The target is the nucleotidyl transferase AbiEii toxin of an archaeal type IV toxin-antitoxin system.

Target sequence: MEREELLAEKVRAVLTRNRARDVYDLWFLLKKGTKFDFDLVNEKLKYYTRVFEKEVFMERIKRTGEYWESELKPLVIGRLPRFELVYNDVKAVLKDLI

Starting nanobody, numbered sequentially along the chain: QVQLQESGGGLVQAGGSLRLSCAASGSLSSVENMGWYRQAPGKEREFVAAITSGGRINYADSVKGRFTISRDNAKNTVYLQMNSLKPEDTAVYYCAVVDYYRPDEQYWGQGTQVTVSS

Predicted starting complex, target first:
């Protein structure tokens, strides 16, 4: 439950502030097995006059590719995954979902 | 700047209906999402409903089945059909709009009073 709420908060952050760090944190939670809870996502989005839309979400993620290395390289200890890997991992998780 | 003009509020007896509308105009590049919030005296503003430009809709649990949100994208206007009104629906209703290119900014109307008498 705590991890699902944190994932939902990262979905909200991606949609409302569009930062590469939020996409990295989102991806990391997914790699650890956290699952989307879209009811919880939409609860958090109510405060921002939004409803989850997969296509809009993936488009917001795609925009962070331009800033991926410059924003994250100073923040991530060790190897930074390539943006294309992160994007495709998130896309695959959402493929059969809402 | 951005202007939101709400209309349709008023006094109605419990069980009655009202239809709110809100037109958005001004320096908007592209309206992405539109919605309604309400604030009763002494309470925090609460979410009522939202609709995206693609037609996806979310409602607060307290209004599901009674309220219907819709929009006219050509007029940048959002509507709220409120049926089966209850005294607890009494509040000032605010229109809210999110622009596509400024996703961290919400624009608010001045509000329209809805009063439901028993």
């Amino acid at each position: 439950m705590e991890r699902e709420e944190l994932l939902a908060e990262k979905v909200r952050a991606v949609l409302t502030r569009n930062r590469a760090r939020d996409v990295y944190d989102l991806w990391f939670l997914l790699k650890k097995g956290t699952k989307f809870d879209f009811d919880l996502v939409n609860e958090k989005l109510k405060y921002y006059t939004r409803v989850f839309e997969k296509e809009v979400f993936m488009e917001r993620i795609k925009r962070t590719g331009e800033y991926w290395e410059s924003e994250l390289k100073p923040l991530v200890i060790g190897r930074l995954p390539r943006f294309e890997l992160v994007y495709n991992d998130v896309k695959a998780v959402l493929k059969d979902l809402i | 700047q951005v202007q939101l003009q709400e209309s349709g509020g008023g006094l109605v007896q419990a069980g009655g209906s009202l239809r709110l509308s809100c037109a958005a105009s001004g320096s908007l590049s592209s309206v992405e999402n539109m919605g309604w919030y309400r604030q009763a005296p002494g309470k925090e503003r609460e979410f009522v409903a939202a609709i995206t430009s693609g037609g996806r809709i979310n409602y607060a649990d307290s209004v599901k089945g009674r309220f219907t949100i819709s929009r006219d994208n050509a007029k940048n206007t959002v509507y709220l059909q409120m049926n089966s009104l209850k005294p607890e629906d009494t509040a000032v209703y605010y229109c809210a709009v999110v622009d596509y290119y400024r996703p961290d900014e919400q624009y608010w109307g001045q509000g329209t009073q809805v009063t439901v008498s028993s």

Every structure and outcome here is a computed prediction, and none was measured in a laboratory.

Problem: The starting binder has no reliable placement on the target. Is a mutant with aspartate in place of its CDR3 residue Tyr100 predicted to bind worse?

Solution: Yes, worse. Neither version can be placed reliably, so contacts cannot explain the difference. The starting design remains the current lead.

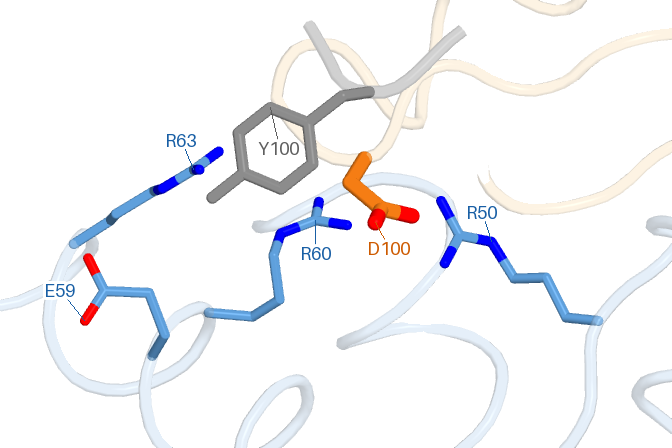
Aspartate (orange) in place of Tyr100 (gray), with target Arg50, Glu59, Arg60 and Arg63 in blue. In every panel, a dashed line is a polar contact in that particular model; the text counts only contacts that most of the models share.

Problem: Binder Gly54, in CDR2, has no dependable contacts. Does arginine in its place improve predicted binding?

Solution: Yes, greatly, and this mutant becomes the current lead. The binder now takes a defined position, with Arg54 forming a salt bridge to target Glu53. A side chain able to engage that carboxylate probably helps anchor the loop.

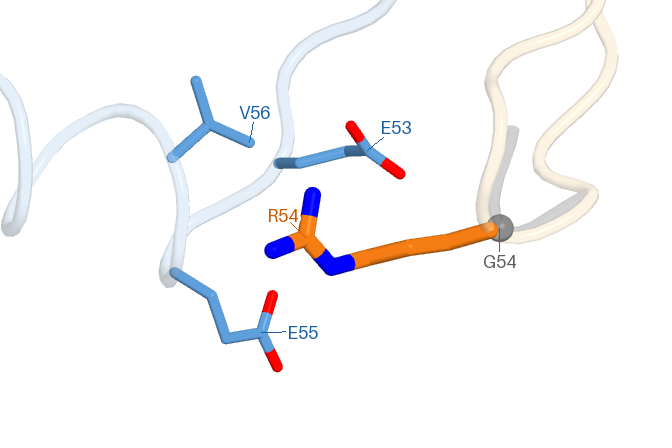
Arginine in place of Gly54, with target Glu53, Glu55 and Val56.

Problem: Binder Tyr100 now makes a backbone hydrogen bond to target Arg60. Does aspartate in its place tend to improve or spoil modelled binding?

Solution: It tends to spoil it, so tyrosine stays. Asp100 only grazes Arg60, suggesting that the shorter residue holds this arrangement of the loop less well, despite its complementary charge.

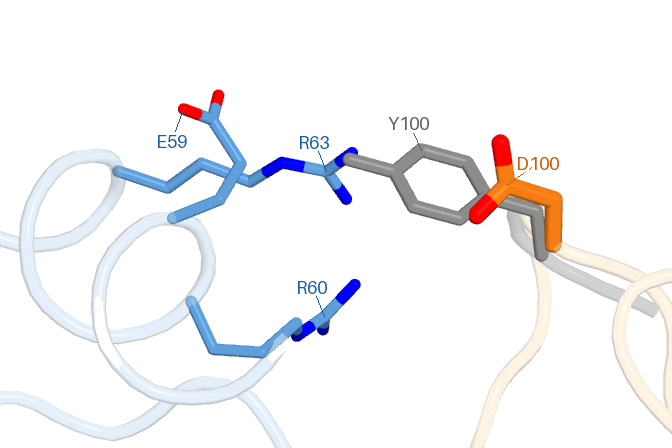
Aspartate in place of Tyr100, with target Glu59, Arg60 and Arg63.

Problem: Binder Asn33 bonds to the backbone of target Thr49, Tyr100 bonds to Arg60, and Gln106 contacts Tyr47 through Thr49. With threonine in place of Asn33, aspartate in place of Tyr100 and arginine in place of Gln106, would predicted binding get stronger?

Solution: Yes, and all three changes are kept. Asp100 makes a salt bridge and a backbone hydrogen bond with target Arg50 and rests on Val56, though close to the negative Glu53. Thr33 packs against target Thr49, while Arg106 hydrogen-bonds to Thr49 and the Tyr47 backbone. Binder Tyr37 and Asn58 also gain contacts. Since aspartate alone hurts, its companions may let CDR3 settle differently.

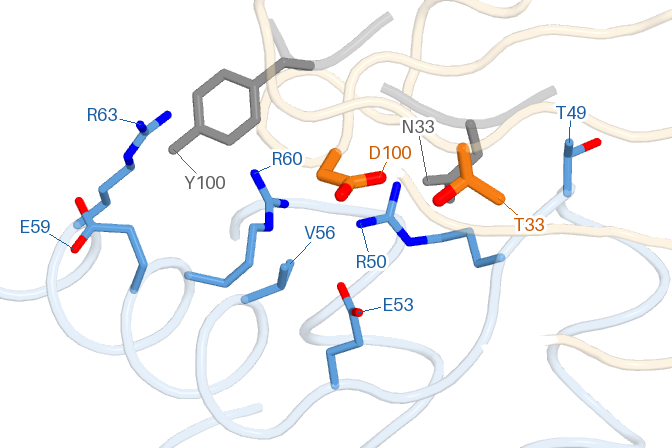
Aspartate in place of Tyr100 and threonine in place of Asn33, with target Thr49, Arg50, Glu53 and Val56.

Problem: Binder Arg54 pairs with target Glu53, Asp99 skims Arg50, and Asp100 pairs with Arg50. Is a mutant with lysine in place of Arg54, serine in place of Asp99 and valine in place of Asp100 expected to bind worse than the current lead?

Solution: Yes, far worse, and it is dropped. It has no dependable position on the target. Disturbing both salt bridges together is a plausible cause, but no single change can be blamed.

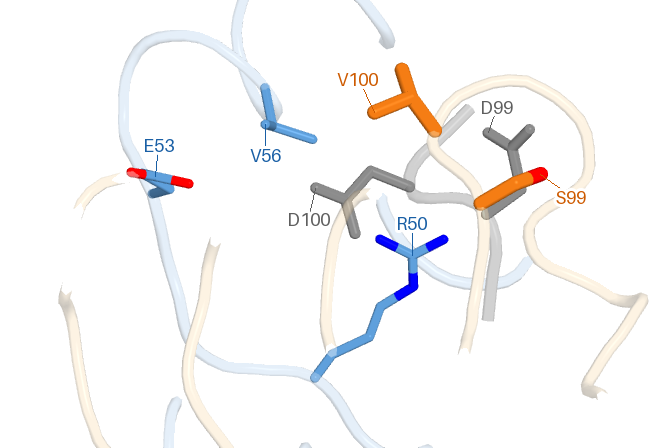
Valine in place of Asp100 and serine in place of Asp99, with target Arg50, Glu53 and Val56.

Problem: Binder Thr52 and Arg54 both bond to target Glu53, while Asp104 has no lasting contact. Do lysine in place of Thr52, phenylalanine in place of Arg54 and tyrosine in place of Asp104 improve computed binding?

Solution: No, they make it much worse, and the lead stands. The binder no longer docks convincingly, perhaps because Glu53 loses its established polar partners and lysine is too long for the threonine site.

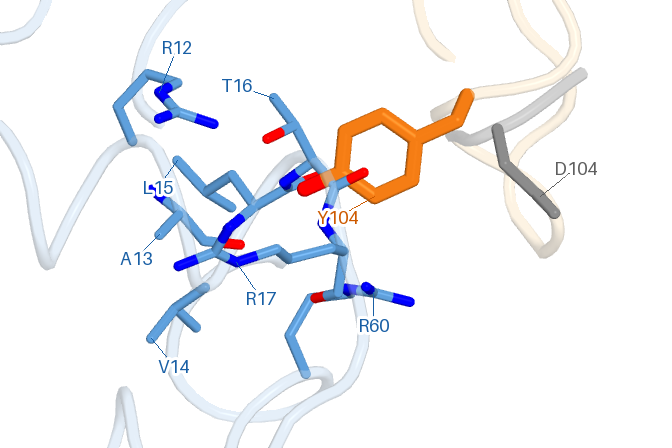
Tyrosine in place of Asp104, overlaid on the earlier design's pose, with target Arg12 through Arg17 and Arg60.

Problem: Binder Pro103, in CDR3, lies against target Thr16 and Arg60. Is valine in its place predicted to improve or spoil binding?

Solution: It tends to improve it and is carried forward. Val103 packs against target Thr16, Arg17 and Asn18, and binder Arg102 gains a backbone hydrogen bond to Arg50. Removing proline's ring may let the neighbouring backbone adjust.

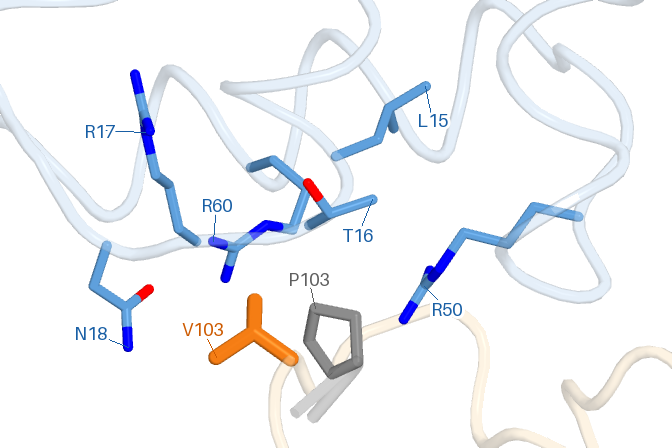
Valine in place of Pro103, with target Thr16, Arg17, Asn18, Arg50 and Arg60.

Problem: Binder Glu32 has no regular partner, Arg56 touches target Glu53, and Tyr101 covers Val56, Glu59 and Arg63 on a target helix. With asparagine in place of Glu32, lysine in place of Arg56 and leucine in place of Tyr101, would modelled binding get stronger?

Solution: Yes, and this becomes the current lead. Leu101 preserves tyrosine's contacts, Lys56 additionally reaches target Val51, and Asn32 stays unengaged. Binder Thr33 gains Arg50, but Arg54 loses its salt bridge, and Asn58 and Tyr59 lose contacts with target Lys46. These mixed shifts do not clearly explain the gain.

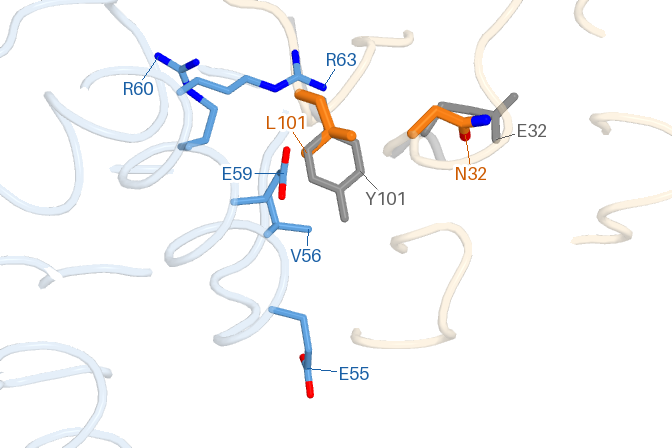
Leucine in place of Tyr101 and asparagine in place of Glu32, with target Val56, Glu59 and Arg63.

Problem: Binder Arg54 rests on target Glu53, while Asp100 and Arg102 make backbone hydrogen bonds to Arg50. Is predicted binding worse with glycine in place of Arg54, arginine in place of Asp100 and threonine in place of Arg102?

Solution: Yes, much worse, so none is kept. Arg100 pairs with target Glu59 but approaches the positive Arg63. Binder positions 99, 100 and 102 lose their backbone bonds to Arg50, and Gly54 hardly reaches Glu53. The new salt bridge apparently cannot offset these losses.

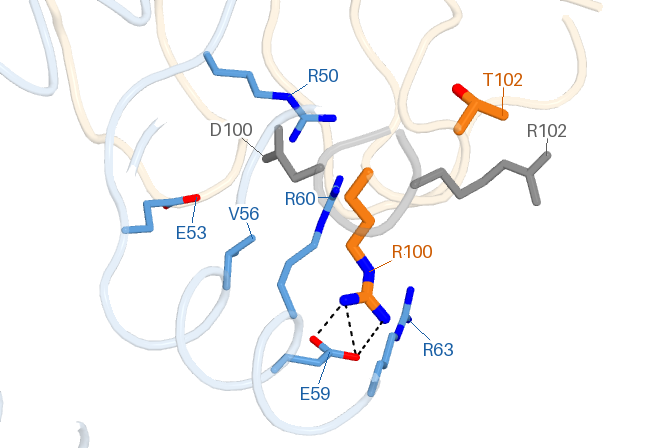
Arginine in place of Asp100 and threonine in place of Arg102, with target Arg50, Glu59, Arg60 and Arg63.

Problem: Binder Asp100 bonds to target Arg50 and touches Val56, but sits near the like-charged Glu53. Does valine in its place improve predicted binding?

Solution: No, it makes it worse, and aspartate stays. Val100 retains the backbone bond and the packing, yet binder Lys56 and Asn58 lose contact with target Val51, and Lys56 also with Glu53. A negative charge near Arg50 may be worth more than relief from the repulsion.

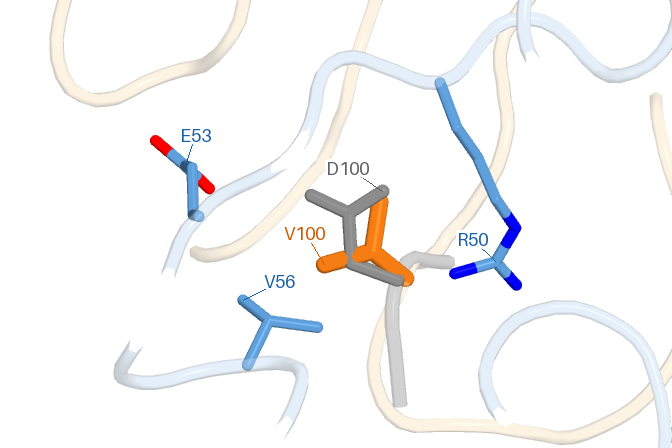
Valine in place of Asp100, with target Arg50, Glu53 and Val56.

Problem: Binder Val103 touches target Thr16 and Arg17. Does restoring proline in its place tend to improve or spoil computed binding?

Solution: It seems to do neither, so valine remains. Pro103 covers the same residues plus target Asn18 and Arg60. Valine's earlier advantage may depend on the surrounding sequence, which has since changed.

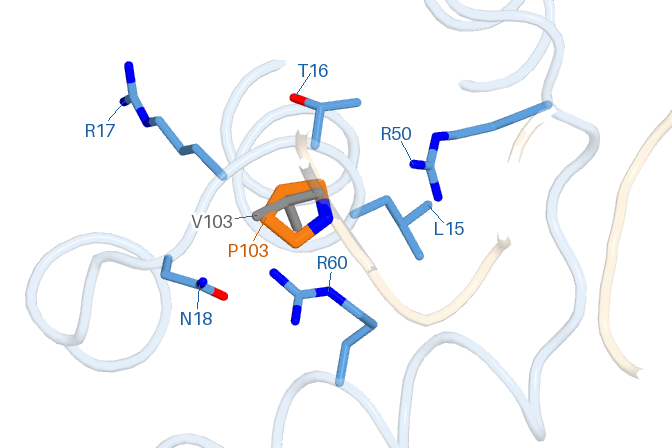
Proline in place of Val103, with target Thr16, Arg17, Asn18 and Arg60.

Problem: Binder Lys56 lies along target Val51 and Glu53. With arginine in its place, would predicted binding get stronger?

Solution: No, it would stay about the same, and lysine is retained. Arg56 touches the same residues, so either long, positive side chain seems adequate. The gain that accompanied lysine therefore more likely comes from Asn32, Leu101 or both.

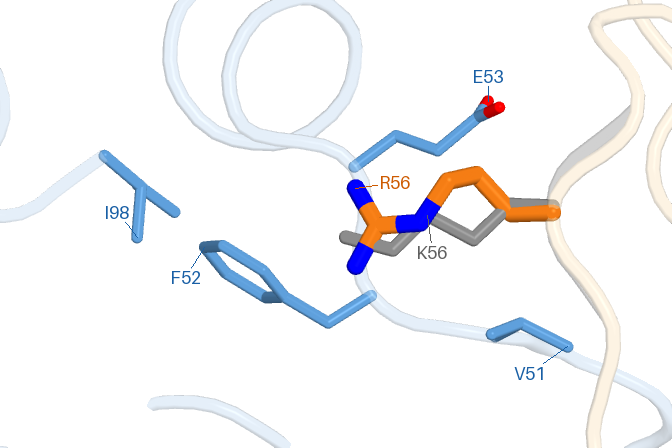
Arginine in place of Lys56, with target Val51, Phe52 and Glu53.

Problem: Binder Arg54 leans on target Glu53 without a salt bridge. Is a mutant with serine in place of Arg54 expected to bind worse than the current lead?

Solution: No, they are comparable, and arginine stays. Ser54 hydrogen-bonds to Glu53. In this setting a small hydrogen-bond donor appears to serve as well as a positive charge.

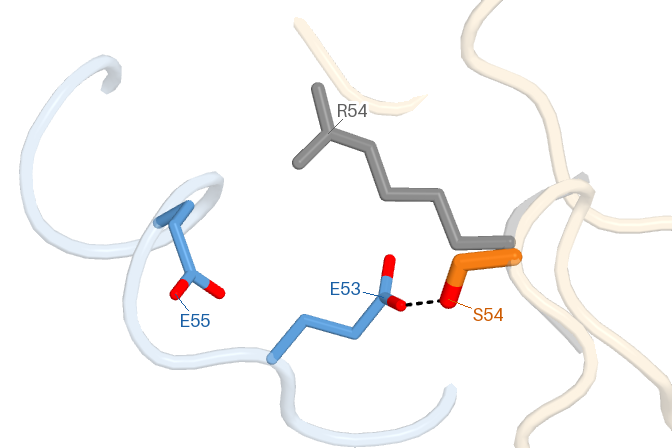
Serine in place of Arg54, with target Glu53 and Glu55.

Problem: Binder Thr33 packs against target Thr49 and Arg50, Ala96 brushes Thr49, and Asp100 contacts Arg50 and Val56. Do serine in place of Thr33, arginine in place of Ala96 and glutamate in place of Asp100 improve modelled binding?

Solution: No, they make it far worse and are discarded. Ser33 and Arg96 hydrogen-bond to target Thr49, and Glu100 forms a salt bridge with Arg50. However, binder positions 33 and 98 stop packing against those residues, and position 100 loses its backbone bond. The new polar contacts probably come at the cost of a close fit.

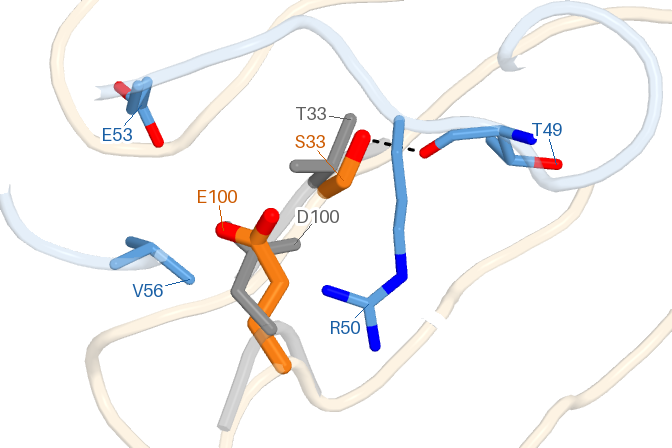
Glutamate in place of Asp100 and serine in place of Thr33, with target Thr49, Arg50, Glu53 and Val56.

Problem: Binder Arg54 touches target Glu53, Val98 sits against Thr49 and Arg50, and Arg102 has a backbone bond to Arg50. Do serine in place of Arg54, threonine in place of Val98 and serine in place of Arg102 tend to improve or spoil predicted binding?

Solution: They seem to do neither, leaving the lead unchanged. Ser54 bonds to Glu53, and Ser102 keeps the backbone bond. Thr98, shaped much like valine, preserves the packing and adds bonds to the backbone of target Tyr48 and Thr49. The changes are likely tolerated because the fit survives.

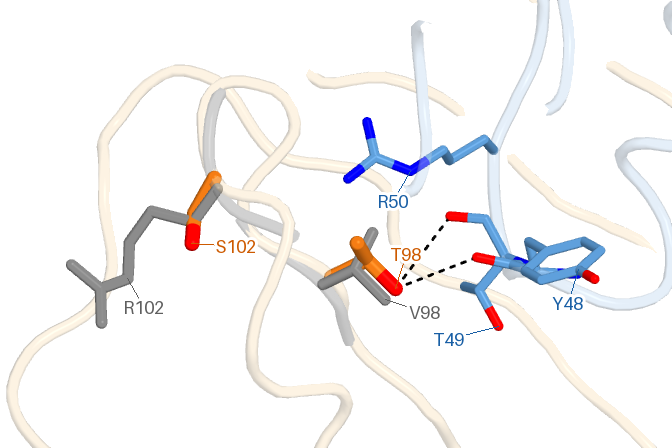
Threonine in place of Val98 and serine in place of Arg102, with target Tyr48, Thr49 and Arg50.

Problem: Binder Val31 just reaches target Val56, Leu101 lies on the same helix, and Arg106 contacts Tyr47 through Thr49. With isoleucine in place of Val31, tyrosine in place of Leu101 and glutamine in place of Arg106, would computed binding get stronger?

Solution: No, it would weaken instead, so the lead holds. Ile31 and Tyr101 match their predecessors' contacts, and Arg54 regains its salt bridge, but Gln106 holds only target Thr49. Its shorter reach may matter, although that change is not tested alone.

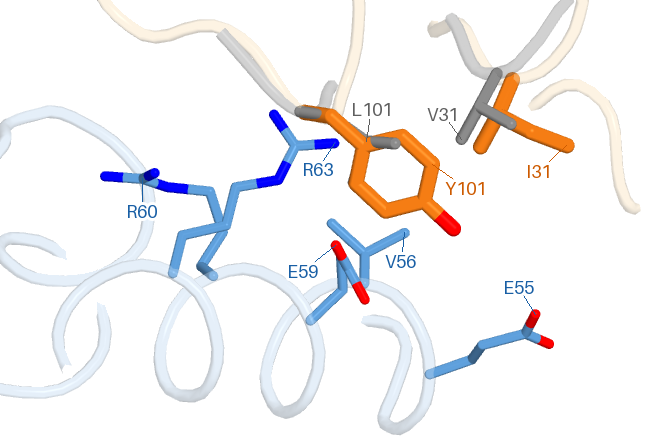
Tyrosine in place of Leu101 and isoleucine in place of Val31, with target Val56, Glu59 and Arg63.

Problem: Binder Thr52 hydrogen-bonds to target Glu53, Arg102 bonds to Arg50, and Val103 touches Thr16 and Arg17. Is predicted binding worse with phenylalanine in place of Thr52, tryptophan in place of Arg102 and asparagine in place of Val103?

Solution: Yes, far worse, and the mutant is set aside. Phe52 packs against Glu53 but has no hydroxyl to bond with it, Trp102 shifts to target Arg63, and Asn103 leaves Thr16 and Arg17. The bulky rings may displace both loops, even though binder Asp100 gains bonds.

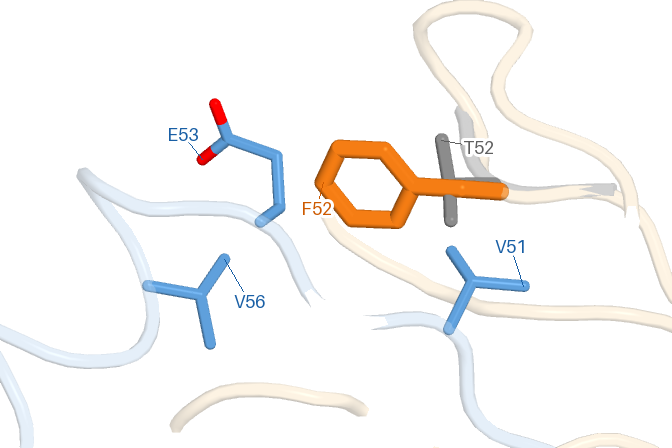
Phenylalanine in place of Thr52, with target Val51, Glu53 and Val56.

Problem: Binder Tyr59, in CDR2, makes only glancing contact with target Lys46. Does phenylalanine in its place improve modelled binding?

Solution: No, it is roughly neutral, and tyrosine stays. Phe59 is equally peripheral, suggesting that the hydroxyl contributes little.

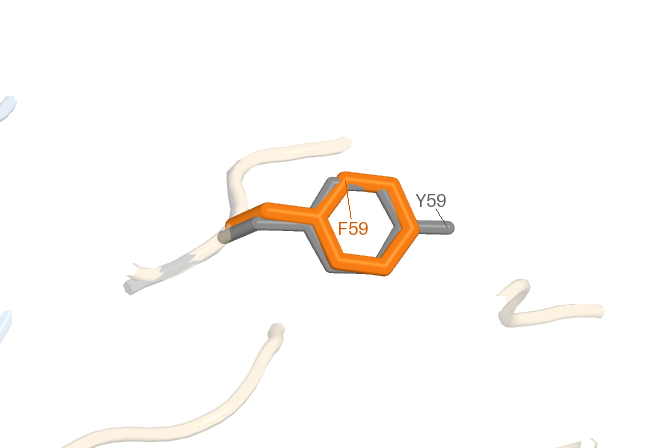
Phenylalanine in place of Tyr59, with no target residue near enough to draw.

Problem: Binder Thr33 rests on target Thr49 and Arg50, Thr52 bonds to Glu53, and Leu101 covers Val56, Glu59 and Arg63. Do alanine in place of Thr33, isoleucine in place of Thr52 and isoleucine in place of Leu101 tend to improve or spoil predicted binding?

Solution: They spoil it badly and are not kept. No trustworthy placement remains. Reduced packing at 33, a missing hydroxyl at 52 and altered branching at 101 could each contribute.

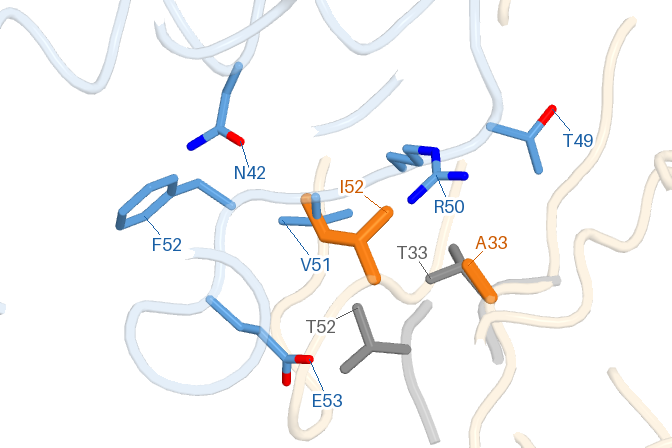
Isoleucine in place of Thr52 and alanine in place of Thr33, overlaid on the earlier design's pose, with target Thr49 through Glu53.

The best design overall, predicted to bind far better than the start, carries Asn32, Thr33, Arg54, Lys56, Asp100, Leu101, Val103 and Arg106.

Final sequence: QVQLQESGGGLVQAGGSLRLSCAASGSLSSVNTMGWYRQAPGKEREFVAAITSRGKINYADSVKGRFTISRDNAKNTVYLQMNSLKPEDTAVYYCAVVDDLRVDERYWGQGTQVTVSS

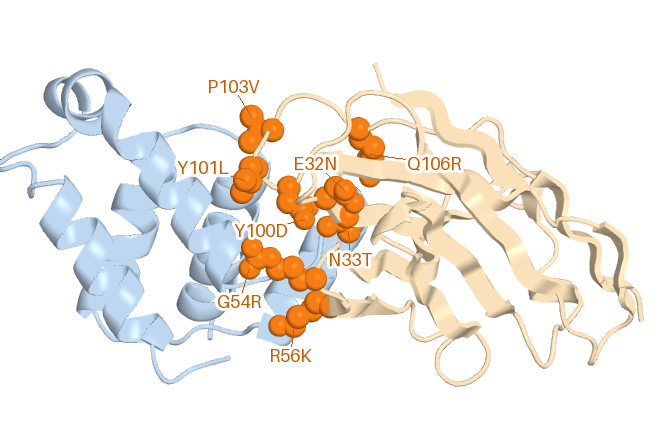
The final complex, with the target pale blue, the binder pale orange and side chains that differ from the start as orange spheres.

The predictions favor a binder that fits closely around the target loop from Thr49 to Glu53. Binder Thr33 and valine or threonine at 98 supply compact, branched side chains against Thr49 and Arg50, while positions 99, 100 and 102 hold Arg50 through backbone hydrogen bonds. Aspartate is favored over valine at 100 in this arrangement, though it hurts when introduced without Thr33 and Arg106.

Around target Glu53, the predictions favor polar CDR2 residues: threonine at 52, arginine or serine at 54, and lysine or arginine at 56. Binder Leu101 covers the helix bearing Val56, Glu59 and Arg63, and valine or proline at 103 meets target Thr16 and Arg17. The long Arg106 reaches target Tyr47 through Thr49, while binder Asn58 and the framework aromatics Tyr37 and Phe47 engage the helix bearing Asn42 and Lys46.

Combinations to avoid include those that put a larger residue without a hydroxyl at 52, shrink Thr33, or replace Asp100 with glutamate or arginine. All are predicted to bind far worse, although each involves several changes at once. Added salt bridges do not appear to compensate for lost packing and backbone bonds around target Arg50.